The site on this SHOCT domain-containing protein asks a binder to handle several chemistries at once. Aromatic and aliphatic side chains project from its loops and strands, beside a glycine-rich stretch that offers mostly backbone and a helix that begins with positively charged arginines.

Target sequence: MFGIGGRRLERKLRGQGRAAMATVLSTRRTMSGLYKTNDPFYQTPPTQATPDLWAMTVRVQPQNAPAFEARIEAWLWEAERPWLNTVVAVLYDPSDQHKVILDRSPEAQNAARQATFAMRERWLEEQARSPVDRLTELMNLRDRGELTADEYEAQKRKLLGQ

Starting minibinder, 82 residues: SNKDVQRKRNDDGTEAVKARIGDYDFVLVPDEGTYLIVALDPSGIPVASVRLSERRAERVVAELERAETPEEMFDLIDELAD

Folding the sequences together gives this model.
Amino acid sequence: MFGIGGRRLERKLRGQGRAAMATVLSTRRTMSGLYKTNDPFYQTPPTQATPDLWAMTVRVQPQNAPAFEARIEAWLWEAERPWLNTVVAVLYDPSDQHKVILDRSPEAQNAARQATFAMRERWLEEQARSPVDRLTELMNLRDRGELTADEYEAQKRKLLGQ
Amino acid sequence: SNKDVQRKRNDDGTEAVKARIGDYDFVLVPDEGTYLIVALDPSGIPVASVRLSERRAERVVAELERAETPEEMFDLIDELAD
Repeated sequence: MFGIGGRRLERKLRGQGRAAMATVLSTRRTMSGLYKTNDPFYQTPPTQATPDLWAMTVRVQPQNAPAFEARIEAWLWEAERPWLNTVVAVLYDPSDQHKVILDRSPEAQNAARQATFAMRERWLEEQARSPVDRLTELMNLRDRGELTADEYEAQKRKLLGQ
Repeated sequence: SNKDVQRKRNDDGTEAVKARIGDYDFVLVPDEGTYLIVALDPSGIPVASVRLSERRAERVVAELERAETPEEMFDLIDELAD
């Protein structure tokens, strides 16, 4: 399905864009399917399903560069709609990070689904970790010099005050 | 021009414009205090769109009335998307 930004931007990014995974931070359906509810000239609703316009804010994680936030609007079928805290595949312009589109190739979509499952499994593992294990990790970071004493105490208070 | 251009004024005073150019429909609709121009293929599926200020929507209306090929509209949409 196609995003906001015309056909030229899509061709450029599909040929020259850089691939990345992005986490969905927010979603909103901005327009229900044009032929159903927002086509003022339509007298009878179509029987055929149509895509909706979705807006999303994502955190893009390039392979070897800092993460950045971007806004994407795209016409998506219901099965493709973005979900909060899932991973989507994107193509972006490294020289202009405002130019981001969804990577809709089957390979990219499958990789994004796998990344979503992996992210959820890591989250569940973190929730299952004991406070002792988490505190032990903080102590190790301090002992290696990766946290100052003040940073350690702040993180310790946060961990014990959960 | 011999193309089919339709207009419809909404209750709030905004206006929608639709034109069939070649095998495509181009629909300009008000949306969330802005406008959206959408190109639809023969099956009614969106294939290009851009969100527009009211001023840029006026340019789109003028082109919807003037354009004779879908490529003219796609070129404008691409320009406005940049």

No experiments stand behind these structures or binding outcomes; all are predictions. Below, residues belong to the binder unless identified as the target's.

## Mutant 1: S49N+D78Q

Introducing S49N+D78Q sharply decreased predicted affinity. Strand residue S49 had hydrogen-bonded to target W75 and the target G5 backbone, while helix residue D78 bonded to the backbone of target R7 and R8. The mutant could not be placed reliably, so its contacts offered no explanation.

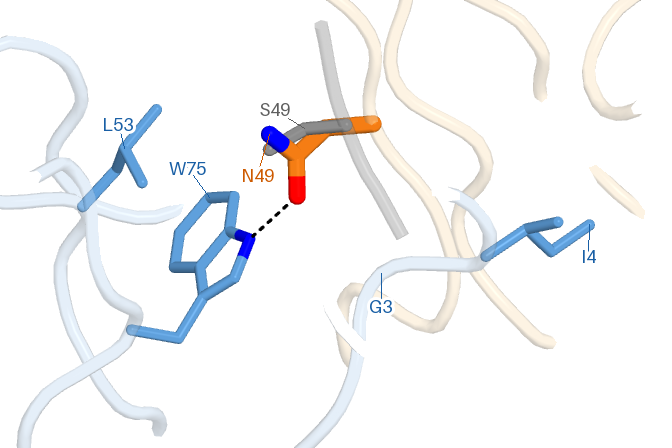
S49N near target G3, I4, L53 and W75, with the old side chain gray, the new one orange and target residues blue. Only one of the repeated predictions is pictured each time, with dashes for its possible hydrogen bonds; the discussion ignores those that don't recur across predictions.

## Mutant 2: I45L+P46L

As a result of I45L+P46L, much predicted affinity was lost. In the original loop, I45 lay against target W77, and P46 against target P51 and W75. No dependable model emerged. Proline's rigid ring may shape this loop, but neither substitution was tested alone.

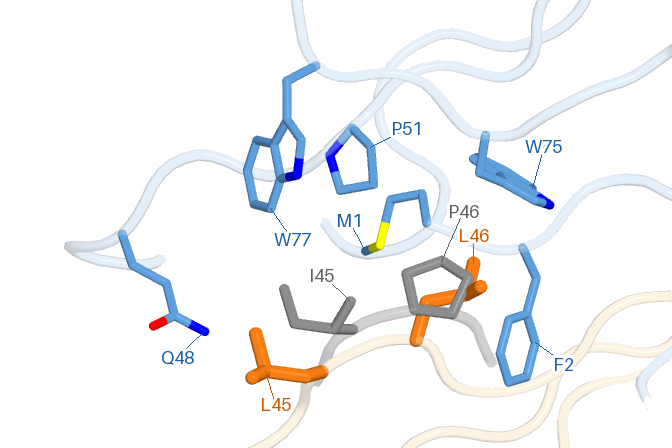
I45L+P46L near target P51, W75 and W77.

## Mutant 3: R7S+V38Y

With R7S+V38Y swapped in, modelled binding stayed about the same. Position 7 only grazed target F41 either way. On the fourth strand, Y38 kept valine's contact with target W75, traded target L34 for M31 and hydrogen-bonded to target D39. Packing lost at D31 and I45 may have offset that bond.

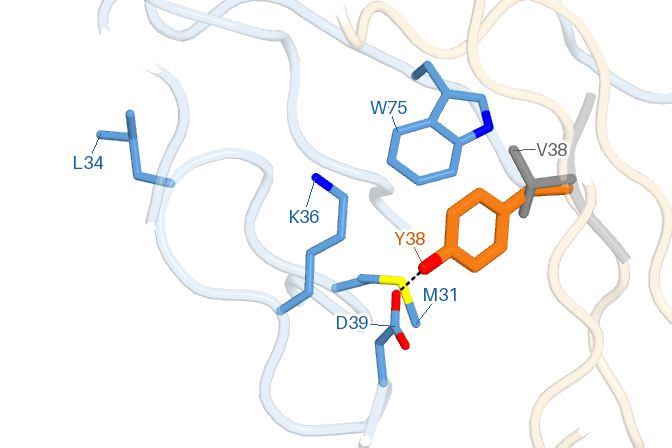
V38Y among target M31, L34, D39 and W75.

## Mutant 4: N10H+F74P

Carrying N10H+F74P, the binder was impaired in predicted binding. N10 had brushed target P40 and F74 had rested on target R7; neither replacement held a steady contact, and the pose shifted. Proline lacks a backbone NH and may have disturbed the second helix.

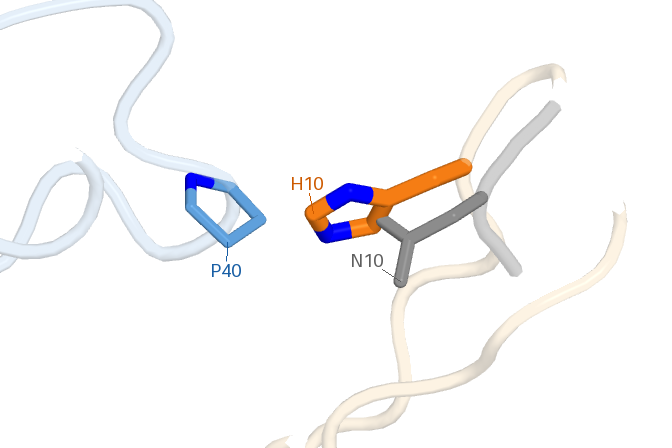
N10H near target P40, with the earlier binder overlaid on the mutant's pose.

## Mutant 5: V29F+A81E

Introducing V29F+A81E left computed affinity essentially unchanged. F29 pressed on target M31 and L34, which valine had scarcely reached. Where A81 had simply touched target G5, E81 added hydrogen bonds to the backbone of target R7, R8 and L9. However, S49 lost its backbone bond to target G5, and D31 and L36 left target M31, perhaps cancelling the gains.

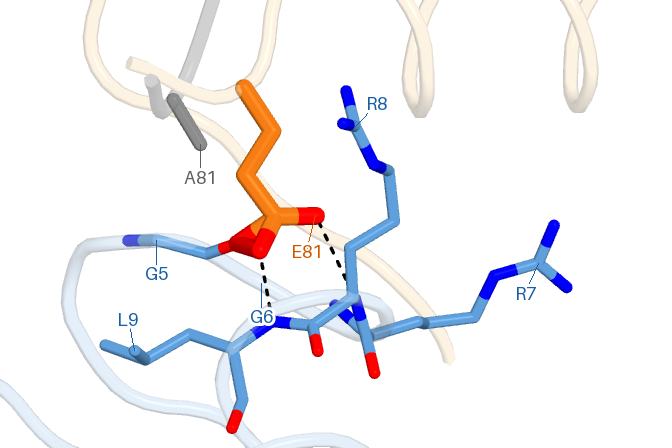
A81E beside target G5 through L9.

## Mutant 6: K18I

As a result of K18I, predicted affinity was neither gained nor lost. This second-strand position moved from target F41 to Y42, while K8 lost its contacts with target P40 and F41. That target loop apparently tolerated some repacking.

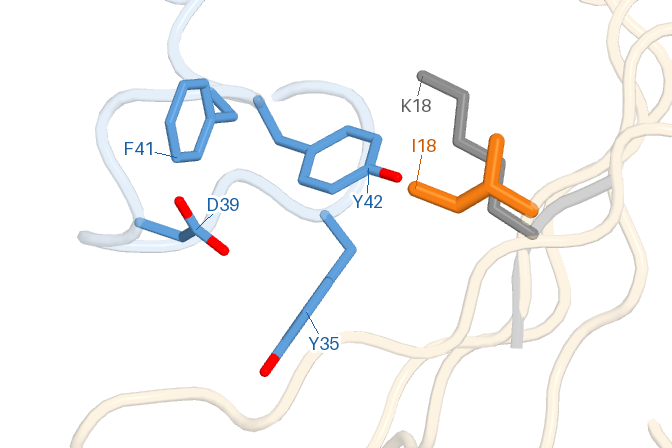
K18I near target Y35, D39, F41 and Y42.

## Mutant 7: Q6M

Swapping in Q6M produced a stronger predicted binder, which replaced the starting design as the best design so far. Both side chains lay against target F41 from the first strand, so the contacts did not explain the gain. Methionine's nonpolar thioether may suit an aromatic ring better than an amide does.

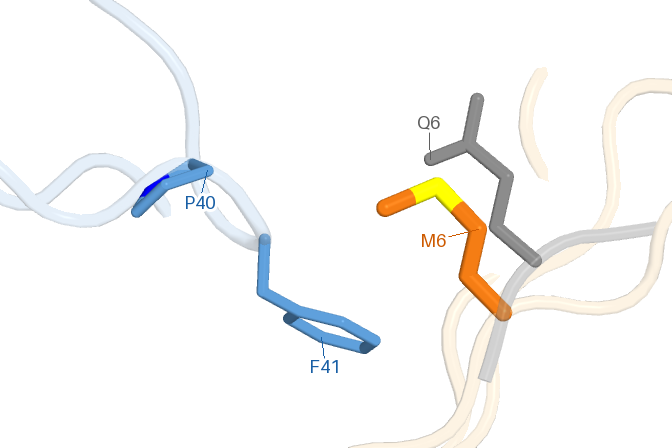
Q6M beside target P40 and F41.

## Mutant 8: K8Y+V47L

Carrying K8Y+V47L, the binder was severely impaired in modelled binding relative to the Q6M design. Position 8 left target F41 for target L34, Y35 and K36, while L47 firmed up a faint contact with target F2. A16 also lost target F41, and I45 lost target W77, suggesting that the new packing was a poor trade.

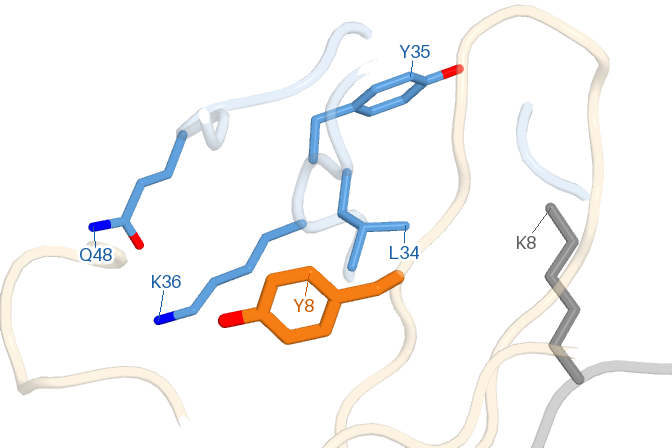
K8Y near target L34, Y35 and K36, with the earlier binder overlaid on the mutant's pose.

## Mutant 9: L36W+P46I

Introducing L36W+P46I greatly decreased predicted affinity and left the pose uncertain. Strand residue L36 had fitted against target M31 and L53, and P46 against target P51 and W75. Tryptophan may have been too bulky, the loop may have needed its proline, or both.

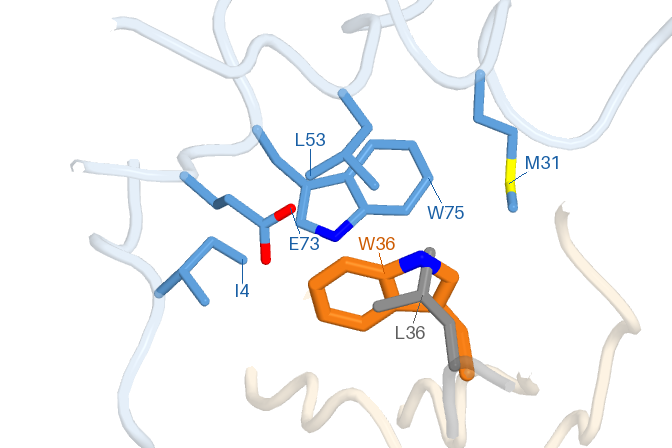
L36W among target I4, M31, L53 and W75.

## Mutant 10: M6Q+A48Q

As a result of M6Q+A48Q, computed affinity was lost. Position 6 still met target F41 and position 48 still met target R7, although D78 lost its bond to that arginine's backbone. Undoing Q6M could account for the decline, so the effect of A48Q remained unclear.

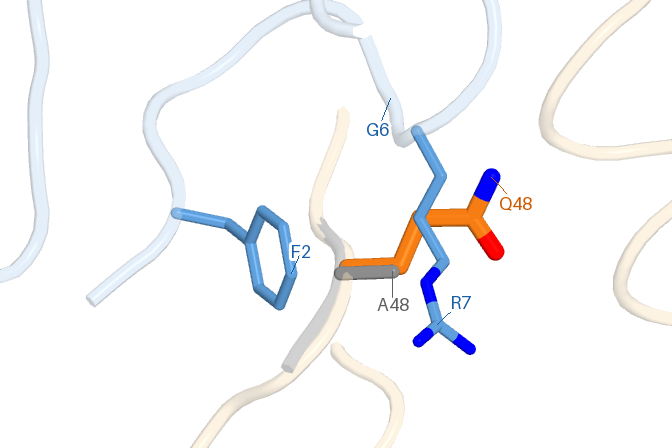
A48Q near target F2, G6 and R7.

## Mutant 11: D78R+D82Y

With D78R+D82Y swapped in, the design became a far weaker predicted binder with no trustworthy pose. Both aspartates had formed salt bridges with target R8. Removing two negative charges and adding a positive one probably worked against the target's arginine-rich helix.

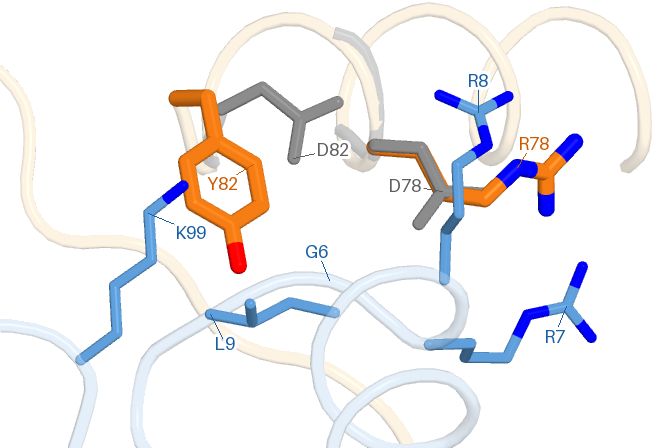
D78R+D82Y near target R7, R8 and L9, with the mutant overlaid on the earlier pose.

## Mutant 12: D31N+G44N

Carrying D31N+G44N, the binder was improved in predicted binding, and both substitutions joined Q6M in the best design so far. Strand residue N31 stayed against target M31 and added a hydrogen bond to the target T30 backbone, plausibly because an amide can donate where a carboxylate cannot. Loop residue N44 settled against target Y35, which glycine had only skimmed. Meanwhile, D78 traded bonds to the target backbone for a salt bridge with target R7. Neither substitution could be credited separately.

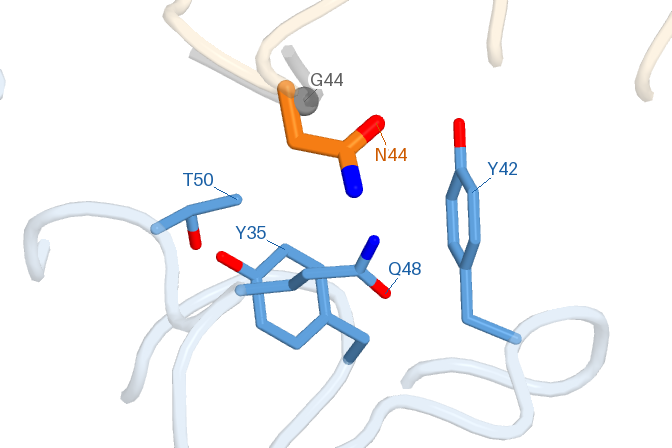
G44N near target Y35, Y42, Q48 and T50.

## Mutant 13: R7V+P46M

Introducing R7V+P46M decreased modelled affinity. Position 7 lost its glancing contact with target F41, while M46 kept target W75 but exchanged target P51 for F2 and T50. The binder shifted, and M6 and A16 came off target F41, which may explain the cost.

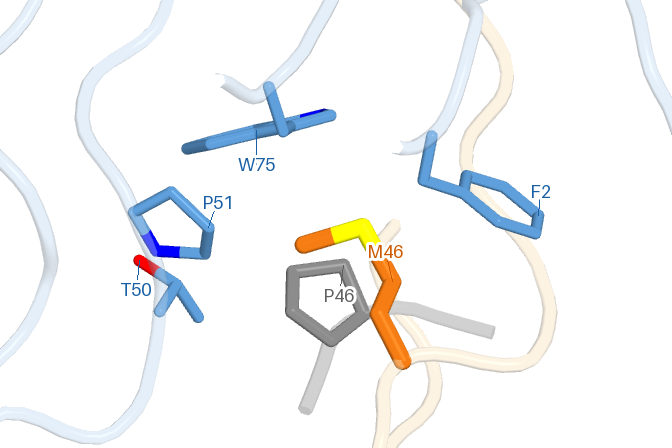
P46M among target F2, T50, P51 and W75.

## Mutant 14: V27L+D78Q

As a result of V27L+D78Q, a great deal of predicted affinity was lost. L27 reached target L34, D39 and F41, where valine had made little contact. Neutral Q78 still touched target R8 but gave up the salt bridge to target R7. The missing charge was a likely cause, though crowding by leucine remained possible.

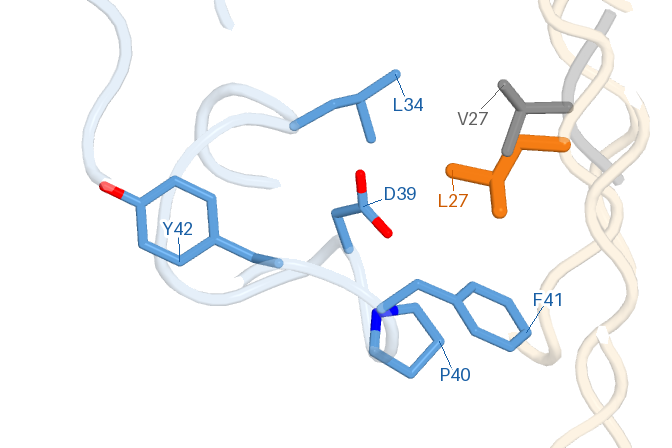
V27L near target L34, D39 and F41.

## Mutant 15: I45P

With I45P swapped in, the mutant was predicted to bind much like the best design so far, and was not kept. This loop position moved from target W77 to P51. K8 and K18 gained polar contacts while N44 left target Y35, apparently an even exchange.

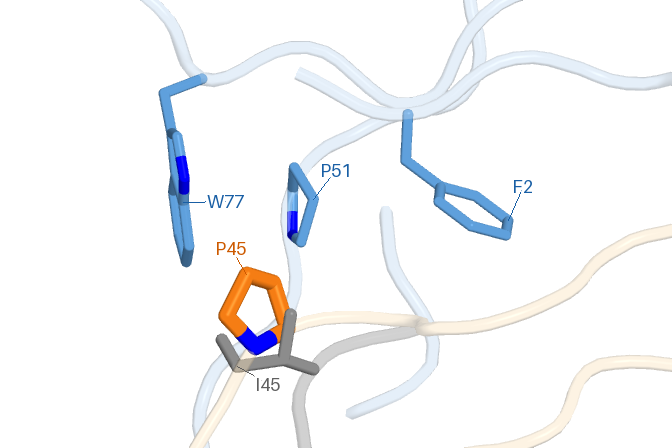
I45P near target F2, P51 and W77.

## Mutant 16: V38E

Carrying V38E, the binder was greatly impaired in computed binding. Valine had nestled against target L34 and W75. Glutamate kept the latter and hydrogen-bonded to target Y35, but L40, N44 and P46 each lost a packing contact. Placing a charge in this nonpolar patch probably cost more than the bond repaid.

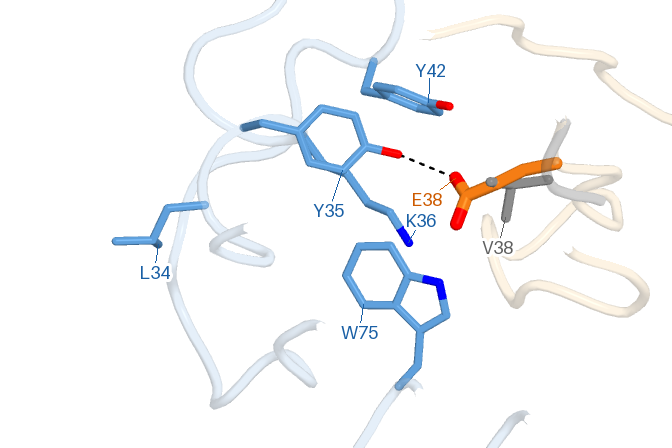
V38E among target L34, Y35, Y42 and W75.

## Mutant 17: M6Q+A81E

Introducing M6Q+A81E increased predicted affinity, and both substitutions were kept. Position 6 remained on target F41. Where alanine had hardly reached the target, E81 lay against target G5, G6 and R8 and bonded to the backbone of target R7, R8 and L9. A carboxylate suits the free NH groups at the start of a helix, making A81E the likelier contributor. It was never tested alone, however, and had brought no gain alongside V29F.

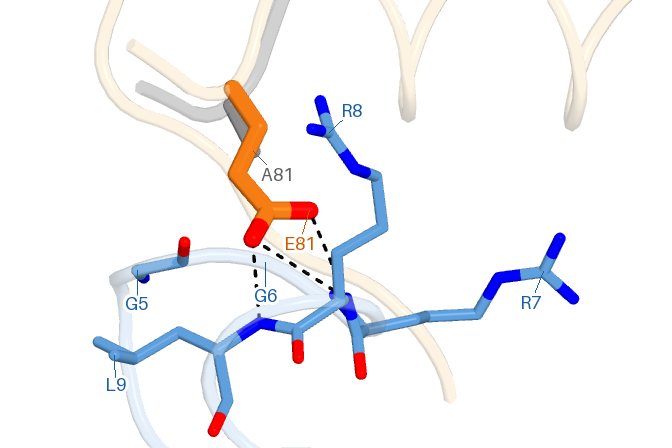
A81E beside target G5, G6, R7, R8 and L9.

## What the predictions favor

Mutant 17 was the best design overall, with a confidently modelled interface and far better predicted binding than the start. With position 6 back at glutamine, its net change was D31N+G44N+A81E.

Final sequence: SNKDVQRKRNDDGTEAVKARIGDYDFVLVPNEGTYLIVALDPSNIPVASVRLSERRAERVVAELERAETPEEMFDLIDELED

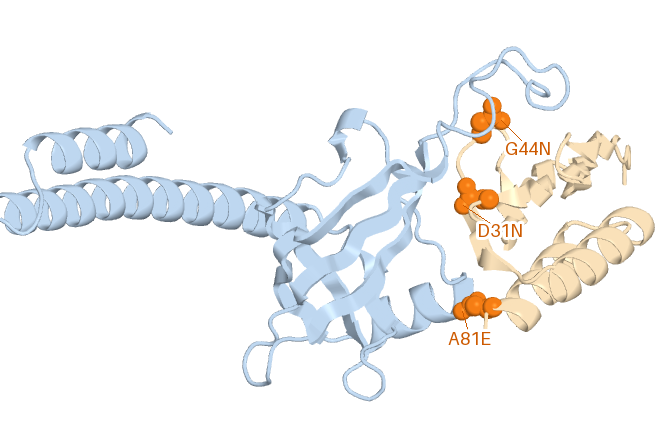
The final complex, with the target pale blue, the binder pale orange and the D31N+G44N+A81E side chains as orange spheres.

The predictions favored acidic side chains at binder positions 78 and 81, facing the arginines and exposed backbone of the target helix. They also favored an uncharged residue at 38 against target W75, where valine and tyrosine both served, and proline at 46 against target P51 and W75. Asparagines at 31 and 44 helped as a pair, and both bonded to target backbone in the final model.

That model also retained S49 paired with the target's glycine stretch, F74 on target R7, and salt bridges from E32 to target R28 and from R51 to target E73, though none was tested alone. Positions 6, 8, 16 and 18 gathered around target F41; methionine at 6 helped in isolation but was not required.

The predictions argued most directly against glutamate at 38. Every mutant that replaced P46 or D78 also fared worse, as did those with proline at 74 or tyrosine at 8, although each carried a second substitution. New contacts often failed to improve predicted binding when established ones were displaced.